Researcher: The target is a NUDIX hydrolase from Desulfobotulus: MTEKTAYPIPAVGAVVFHENKVLLVKRGKAPAAGYWAIPGGKMRLGEGYGEAAEREIFEETGIRIRAGEVVWVMDLVEKDDQGRIIWHYLIVDVLGHYLEGEPRAGDDAREAAWISEEELENLCVSPDTLKMLAEVFGFGISV

The starting antibody Fv, with heavy (HC) and light (LC) chains each numbered sequentially, is: VH: EVQLVESGGGLVQPGGSLRLSCAASGFEIDYSPMSWVRQAPGKGLEWVSLILLEDKIFYADSVKGRFIISRDNSKNTLYLQMNSLRAEDTAVYYCARVNFLKYFEVWGQGTTVTVSS VL: DIQLTQSPSFLSASVGDRVTITCRASQGIDSKLAWYQQKPGKAPKLLIYGASNLHSGVPSRFSGSGSGTEFKLTISSLQPEDFATYYCQQNESPRSITFGQGTRLEIK

Here is the predicted structure of the unmutated complex.
């Protein structure tokens, strides 16, 4: 559904490291379809953001995590050519502590994988993800 | 109450080694970024090392290759192994808890390292 | 590395004075700057984070301002307990964390 929203949609993401690699998914739909990003999705009514992060990462990747501290908060706003807001997500990113599992694509993700710092340079990764990884974790190169 | 208590400082000859300890209480050390900051006598603060969660470890150029930051989660303790010590390493060494935006929120009282023959 | 230069390096002032300390970064750092207070023989104490946000428990006479390359710490009315050394610190990247050289504030 690409209809304009009346208000911001709360969403979560999780930054998950394992063996010096970060868990990324290749997005299957807008926003940023075809780009690699940290896994995440919309919160459900009555759900805490930590619960939402744990659920979404498992649904998208098969990886089980325990949600930790909030490490980033951002507004993802996209406008049309006339400056009208197409969508607005308020995204809360937490640190996700790896518990178990191997990445496999699920739900709306096309691919899921552990990505090294070197591989990050060779993937089409969302600019917001690149910025957060570099600034918070020193993972990759800040732009 | 969150507390950090450093220990292990002392007098050591140039070229020697020393291990500093930082005992943490009131929080679990494995879920927080931790850092060492030093201050030479009469001088300003100098960042030494940072350990983020997992294997992300950073060092100031002045200590890279000689100092090793680590932690033992079972003892809730941060360490700084200092090797090949030099006179310019003489300082008070502070342990600090850092948030993910790299603000130094909680500091220990410091432990003094003197490198002298 | 991002260099931080504080001015003045030394300041003599009286109780009740308004004091401003400046920190200048060698390149833009947005609002990624903190201020610390250190009294002799004590550990530093966080005062201001994100250039302008008071840390919990810090008196309201302390304030921070600035962005980009120039930042200021202001104490609106000095108290006896405010005589200390003040440091700025930048946090653009975990690869290089730097402190200013410090500003020593003494009683006149």
């Amino acid at each position: 559904m690409t209809e304009k929203t009346a208000y911001p949609i709360p969403a979560v993401g999780a930054v998950v490291f394992h063996e010096n690699k970060v868990l990324l998914v290749k997005r299957g739909k807008a926003p940023a379809a075809g780009y690699w990003a940290i896994p995440g999705g919309k919160m459900r009514l009555g759900e805490g953001y930590g619960e939402a992060a744990e659920r979404e990462i498992f649904e998208e990747t098969g990886i089980r995590i325990r949600a930790g501290e909030v490490v980033w908060v951002m507004d993802l706003v996209e406008k049309d050519d006339q400056g009208r807001i197409i969508w607005h997500y308020l995204i809360v990113d937490v640190l996700g502590h790896y518990l178990e599992g191997e990445p496999r694509a699920g739900d709306d993700a096309r691919e899921a994988a552990w990505i090294s710092e070197e591989e990050l340079e060779n993937l089409c990764v969302s600019p917001d993800t690149l910025k957060m990884l570099a600034e918070v974790f020193g993972f990759g190169i800040s732009v | 109450e969150v507390q950090l208590v450093e220990s292990g400082g002392g007098l050591v000859q140039p070229g020697g080694s020393l291990r500093l300890s930082c005992a943490a209480s009131g929080f679990e050390i494995d879920y927080s970024p931790m850092s060492w900051v030093r201050q030479a006598p009469g001088k300003g603060l100098e960042w030494v090392s940072l350990i983020l969660l997992e294997d992300k470890i950073f060092y100031a150029d002045s200590v890279k290759g000689r100092f090793i930051i680590s932690r033992d989660n079972s003892k809730n303790t941060l360490y700084l192994q200092m090797n090949s010590l030099r006179a310019e390493d003489t300082a008070v060494y502070y342990c600090a808890r850092v948030n993910f935006l790299k603000y130094f929120e909680v500091w220990g009282q410091g432990t003094t390292v003197t490198v002298s023959s | 590395d991002i260099q931080l230069t504080q001015s003045p390096s030394f300041l003599s002032a009286s109780v009740g004075d308004r004091v401003t300390i400046t920190c200048r970064a060698s390149q833009g750092i947005d609002s990624k700057l903190a201020w610390y207070q250190q009294k002799p023989g004590k550990a530093p104490k966080l005062l201001i984070y994100g250039a302008s946000n008071l840390h919990s428990g810090v008196p309201s006479r302390f304030s921070g301002s600035g962005s980009g390359t120039e930042f200021k710490l202001t104490i609106s009315s000095l108290q006896p307990e405010d005589f200390a050394t003040y440091y700025c610190q930048q946090n653009e990247s975990p690869r290089s964390i730097t402190f200013g050289q410090g500003t020593r504030l003494e009683i006149k």

Modeller: All structures and binding effects here are predictions and may be mistaken.

Researcher: What does HC Leu52His do in CDR-H2?

Modeller: It ranks worse than the starting design, our baseline. Leu52 rests against target Phe137, while the histidine variant cannot be placed reliably. A polar ring may be a poor partner for that hydrophobic surface.

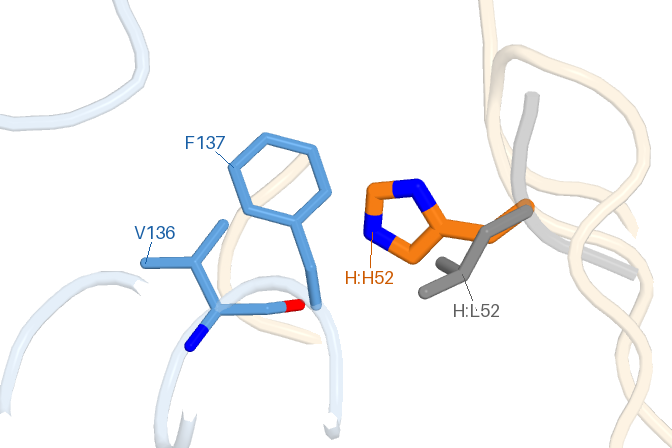
HC Leu52His is overlaid on the earlier pose near target Val136 and Phe137, with the old side chain gray, the new one orange and target residues blue. These views use one predicted model apiece and draw its polar contacts as dashes; a bond that most other predictions lack is treated as absent in the text.

Researcher: And HC Phe100Met, in CDR-H3?

Modeller: Predicted affinity decreases. Phe100 covers target Glu69, Val71, Leu95, Val136 and Phe137, spanning strand and helix. Methionine leaves the pose uncertain, perhaps because a flexible chain cannot replace a broad, flat ring.

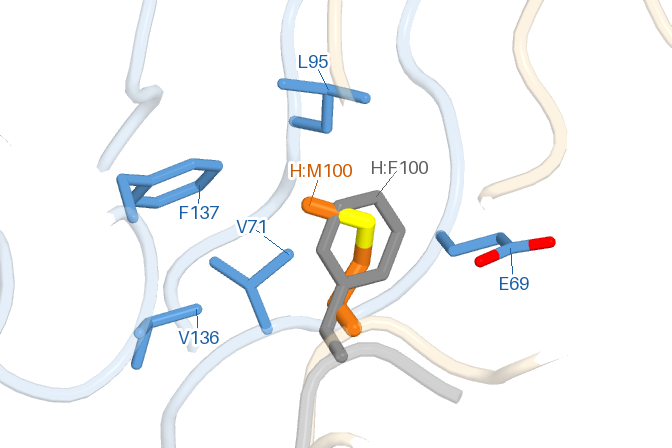
HC Phe100Met is shown with target Glu69, Val71, Leu95, Val136 and Phe137.

Researcher: How does HC Phe58Leu, in CDR-H2, fare?

Modeller: The calculation disfavors it. Phe58 only grazes target Phe137 and Gly138, yet leucine yields no dependable pose. Such light contacts do not explain the loss.

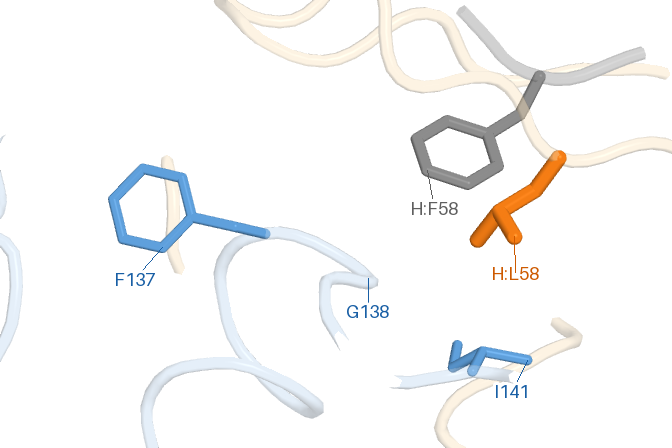
HC Phe58Leu appears beside target Phe137, Gly138 and Ile141.

Researcher: What about HC Phe100Gln?

Modeller: The predicted effect is negative, again with an unresolved pose. Glutamine offers a polar amide where the ring covered target Val71, Leu95 and Val136. Since nonpolar methionine also falls short, shape probably matters alongside hydrophobicity.

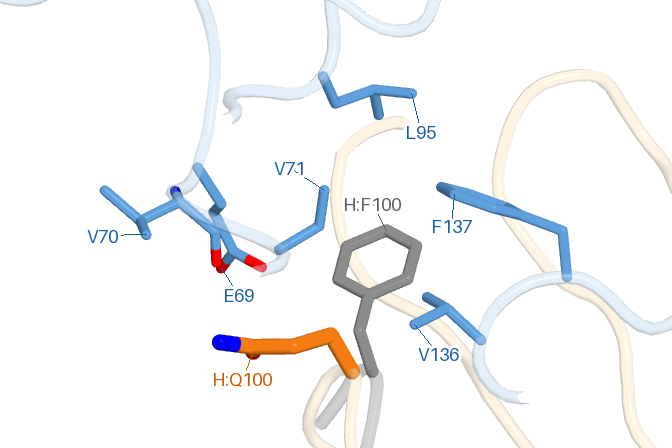
HC Phe100Gln is superimposed on the earlier pose, among target Glu69, Val71, Leu95, Val136 and Phe137.

Researcher: Suppose the replacement is HC Leu52Phe.

Modeller: It ranks worse. Leucine's contact with target Phe137 gives way to an uncertain binding arrangement. Phenylalanine is hydrophobic too, so I suspect a ring fits this space poorly.

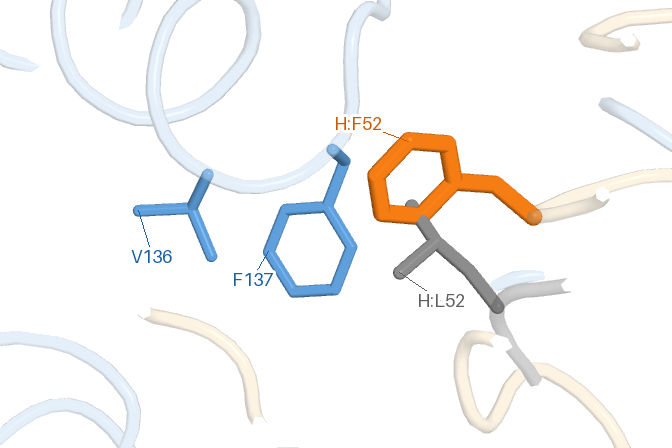
HC Leu52Phe is drawn with target Val136 and Phe137.

Researcher: What happens with HC Lys56Arg, in CDR-H2?

Modeller: Predicted affinity increases, and this becomes the baseline. Lysine forms a salt bridge with target Glu117. Arginine keeps it, hydrogen-bonds to target Asn20 and the backbone of Phe137 and Gly138, and lies against Phe139. Its guanidinium can donate hydrogen bonds in several directions, which plausibly explains the gain. LC Pro94 also picks up contact with target Phe137.

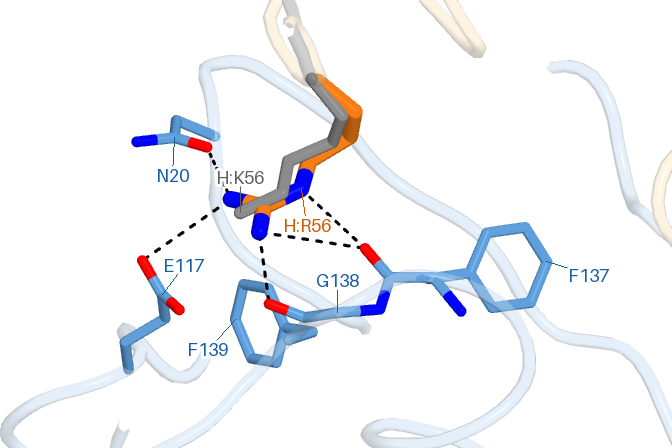
HC Lys56Arg is shown among target Asn20, Glu117, Phe137, Gly138 and Phe139.

Researcher: And LC Ser93Thr, in CDR-L3?

Modeller: The ranking is about the same, so serine stays. Either residue just brushes target Ala134 and Glu135, apparently leaving the extra methyl little to do.

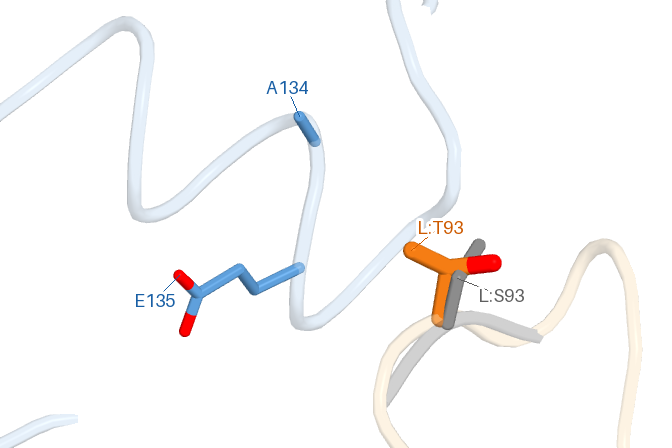
LC Ser93Thr appears beside target Ala134 and Glu135.

Researcher: How about HC Ile29Leu + Leu101Arg + Lys102His?

Modeller: The modelled interface improves, and all three enter the baseline. In CDR-H3, Leu101 has no persistent target contact, whereas arginine lies against target Trp72 and forms a salt bridge with Glu135, pairings that suit its flat, positive tip. Lys102 hydrogen-bonds to the backbone of target Glu135 and Val136; histidine keeps the Val136 bond and also presses against that residue. LC Arg95 gains packing against target Gly138. Position 29, in CDR-H1, makes no lasting contact either way. Arg101 is an appealing explanation, but this step cannot separate the replacements.

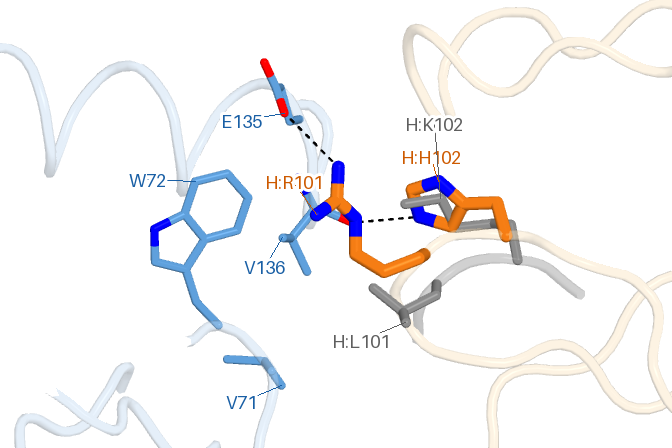
HC Leu101Arg + Lys102His are drawn with target Val71, Trp72, Glu135 and Val136.

Researcher: What comes of HC Tyr31Gly + Leu52Ile + LC Ser93Ala?

Modeller: The predicted effect is roughly neutral, and none is adopted. Tyr31, in CDR-H1, rests on target His97, while glycine only skims that area. Ile52 preserves the contact with target Phe137, Ala93 loses serine's faint contacts, and LC Arg95 stops packing against target Gly138. These positions may be tolerant, or gains and losses may cancel.

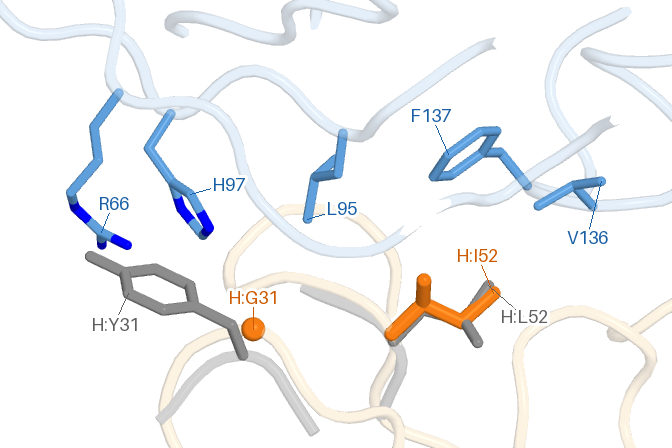
HC Tyr31Gly + Leu52Ile are shown with target Arg66, Leu95, His97, Val136 and Phe137.

Researcher: And HC Phe58Gly + LC Pro94Lys + Arg95His?

Modeller: Predicted affinity decreases sharply, and no trustworthy pose emerges. In the baseline, all three touch target Gly138. Pro94 also meets target Val136 and Phe137, while Arg95 bonds to the Gly138 backbone and pairs with Glu117. Removing a ring, a rigid proline and a long cation together probably strips this region of support, though their shares are unknown.

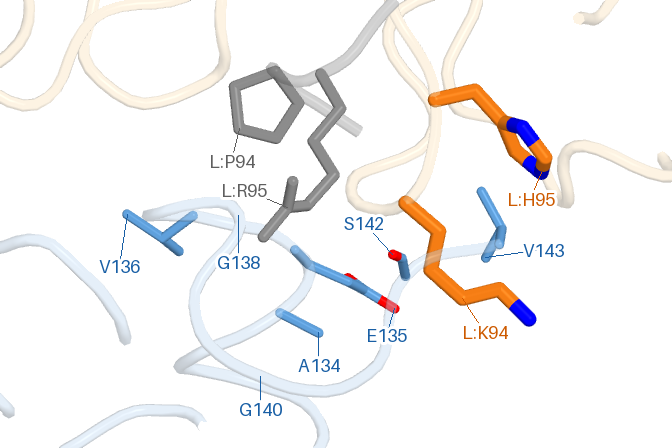
LC Pro94Lys + Arg95His are overlaid on the earlier pose, near target Glu135, Val136 and Gly138.

Researcher: What does HC Asp55Arg + LC Ser93Trp give?

Modeller: It ranks far worse. Asp55, in CDR-H2, touches target Asn20 and hydrogen-bonds to its backbone. Arginine loses both and only grazes target Glu117 and Glu118, while Trp93 makes merely glancing contacts. The pose shifts: HC Glu28 gains a salt bridge with target Arg66, but HC Arg56 loses its bond to the Phe137 backbone and HC Leu53 leaves target Leu95. Either bulky replacement could be responsible.

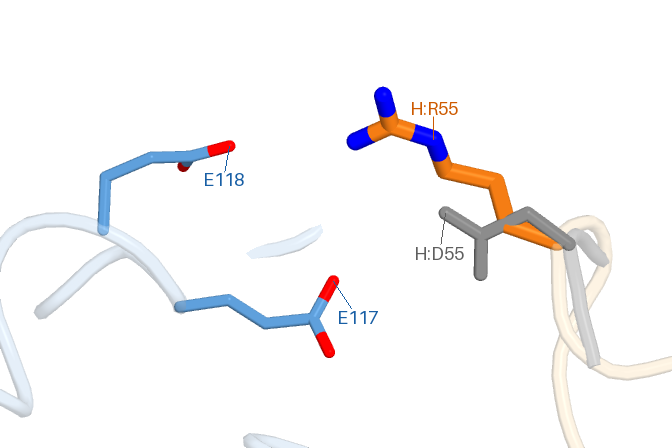
HC Asp55Arg is shown near target Glu117 and Glu118, with the old binder superimposed on the new pose.

Researcher: How does HC Phe58Ser + LC Glu92Ala compare?

Modeller: The calculation strongly disfavors it. Serine loses the ring's contact with target Gly138, and alanine loses glutamate's slight contact with target Glu135. Removing an acid near another acid might seem helpful, but HC Arg101's salt bridge to Glu135 disappears, as does LC Arg95's packing against Gly138. The original side chains may help position their neighbors.

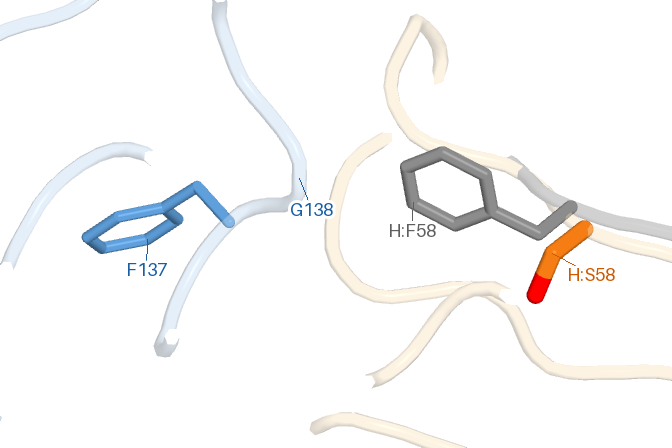
HC Phe58Ser appears with target Phe137 and Gly138.

Researcher: Consider HC Leu52Tyr + Leu53Val + Phe58Tyr.

Modeller: The modelled interface deteriorates markedly. Tyr52 and Tyr58 do hydrogen-bond to the target backbone, at Val136 and Phe137 respectively. However, Leu53 reaches target Phe17, Leu95 and Phe137, whereas the shorter valine meets Leu95 and His97, and LC Arg95 again loses its Gly138 packing. The new bonds may not repay the lost hydrophobic contact and the cost of shedding water from the hydroxyls.

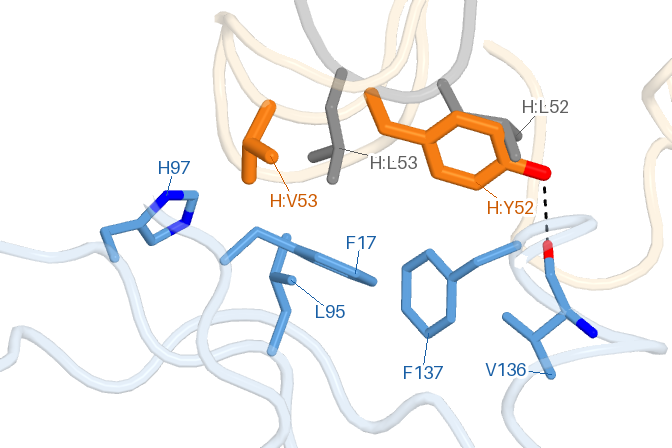
HC Leu52Tyr + Leu53Val are drawn with target Phe17, Leu95, His97, Val136 and Phe137.

Researcher: And HC Tyr31Phe + Leu52Asp + Phe58Trp?

Modeller: The predicted effect is strongly negative, with the pose left in doubt. The original residues touch target His97, Phe137 and Gly138, respectively. A carboxylate facing Phe137 is a likely liability, but the lost hydroxyl and enlarged ring could also contribute.

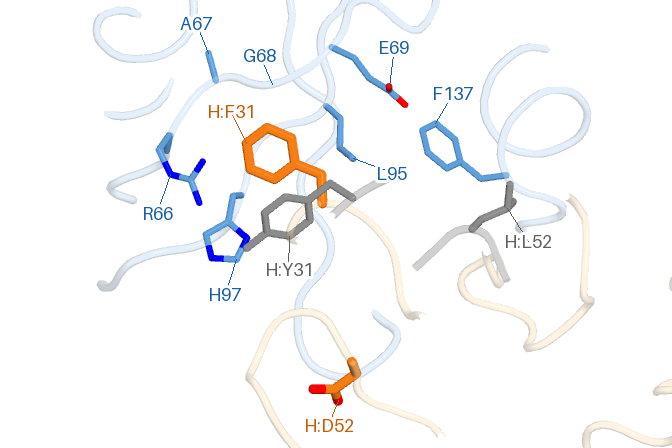
HC Tyr31Phe + Leu52Asp are shown with target Arg66, Leu95, His97 and Phe137.

Researcher: What about HC Leu52Ile + Leu53Ile?

Modeller: The calculation favors the pair, which joins the baseline. Ile52 stays against target Phe137; Ile53 keeps target Phe17 and Leu95 but releases Phe137. HC Phe100 also leaves Phe137, while HC Arg56 and Phe58 settle against it and LC Pro94 gains target Glu135. Isoleucine keeps leucine's size and hydrophobicity but branches nearer the backbone, which may refine the fit. Neither replacement is tested alone.

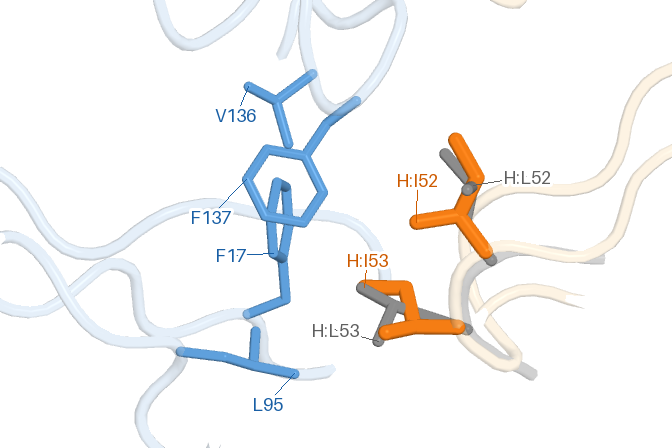
HC Leu52Ile + Leu53Ile appear with target Phe17, Leu95, Val136 and Phe137.

Researcher: What does LC Pro94Trp do?

Modeller: Predicted affinity decreases substantially, so proline stays. It sits against target Glu135, Phe137 and Gly138. Tryptophan keeps the latter two contacts and hydrogen-bonds to the backbone of target Ala134 and Glu135, but HC Phe58 loses its hold on Phe137 and Gly138. The indole may crowd out that neighbor, and the loop may miss proline's rigidity.

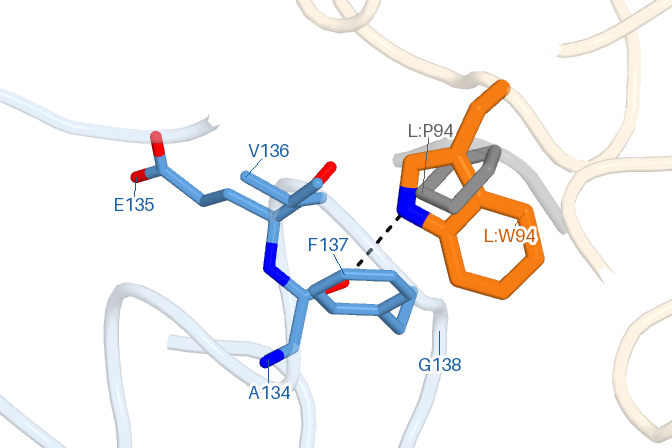
LC Pro94Trp is shown with target Ala134, Glu135, Val136, Phe137 and Gly138.

Researcher: Which design is best overall?

Modeller: The one carrying HC Ile29Leu + Leu52Ile + Leu53Ile + Lys56Arg + Leu101Arg + Lys102His. It ranks far better than the start, and its interface is confidently predicted: VH: EVQLVESGGGLVQPGGSLRLSCAASGFELDYSPMSWVRQAPGKGLEWVSLIIIEDRIFYADSVKGRFIISRDNSKNTLYLQMNSLRAEDTAVYYCARVNFRHYFEVWGQGTTVTVSS VL: DIQLTQSPSFLSASVGDRVTITCRASQGIDSKLAWYQQKPGKAPKLLIYGASNLHSGVPSRFSGSGSGTEFKLTISSLQPEDFATYYCQQNESPRSITFGQGTRLEIK

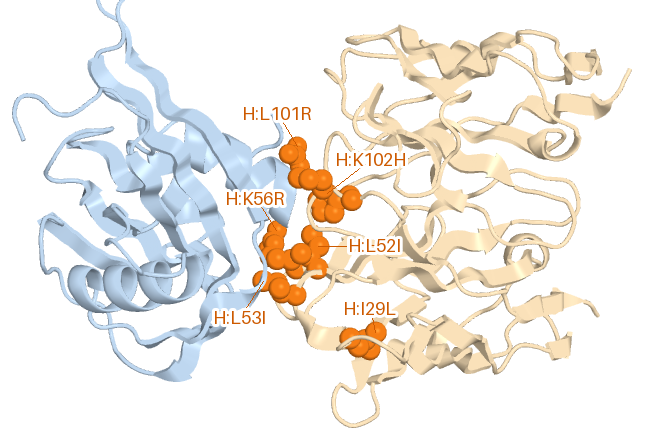
The final complex has the target in pale blue, the binder in pale orange and the changed side chains as orange spheres.

Researcher: So what does this target want from a binder?

Modeller: The predictions favor close hydrophobic packing bordered by positive charges. That means phenylalanine at HC 100 over target Val71, Leu95 and Val136, and leucine-sized aliphatic residues at HC 52 and 53, best as an isoleucine pair, against target Phe137, Phe17 and Leu95. HC Phe58 and LC Pro94 cover target Phe137 and Gly138.

Around these, HC Arg56 and LC Arg95 pair with target Glu117 and bond to nearby backbone, while HC Arg101 and LC Lys32 meet target Glu135. HC His102 holds the target Val136 backbone, and HC Asp55 that of Asn20. Arg56 has the clearest individual support among the adopted replacements.

The calculations argue against rings or charge at HC 52, methionine or glutamine at HC 100, replacing HC Phe58, and bulk at LC 94, especially where a new hydrogen bond comes at the expense of existing packing.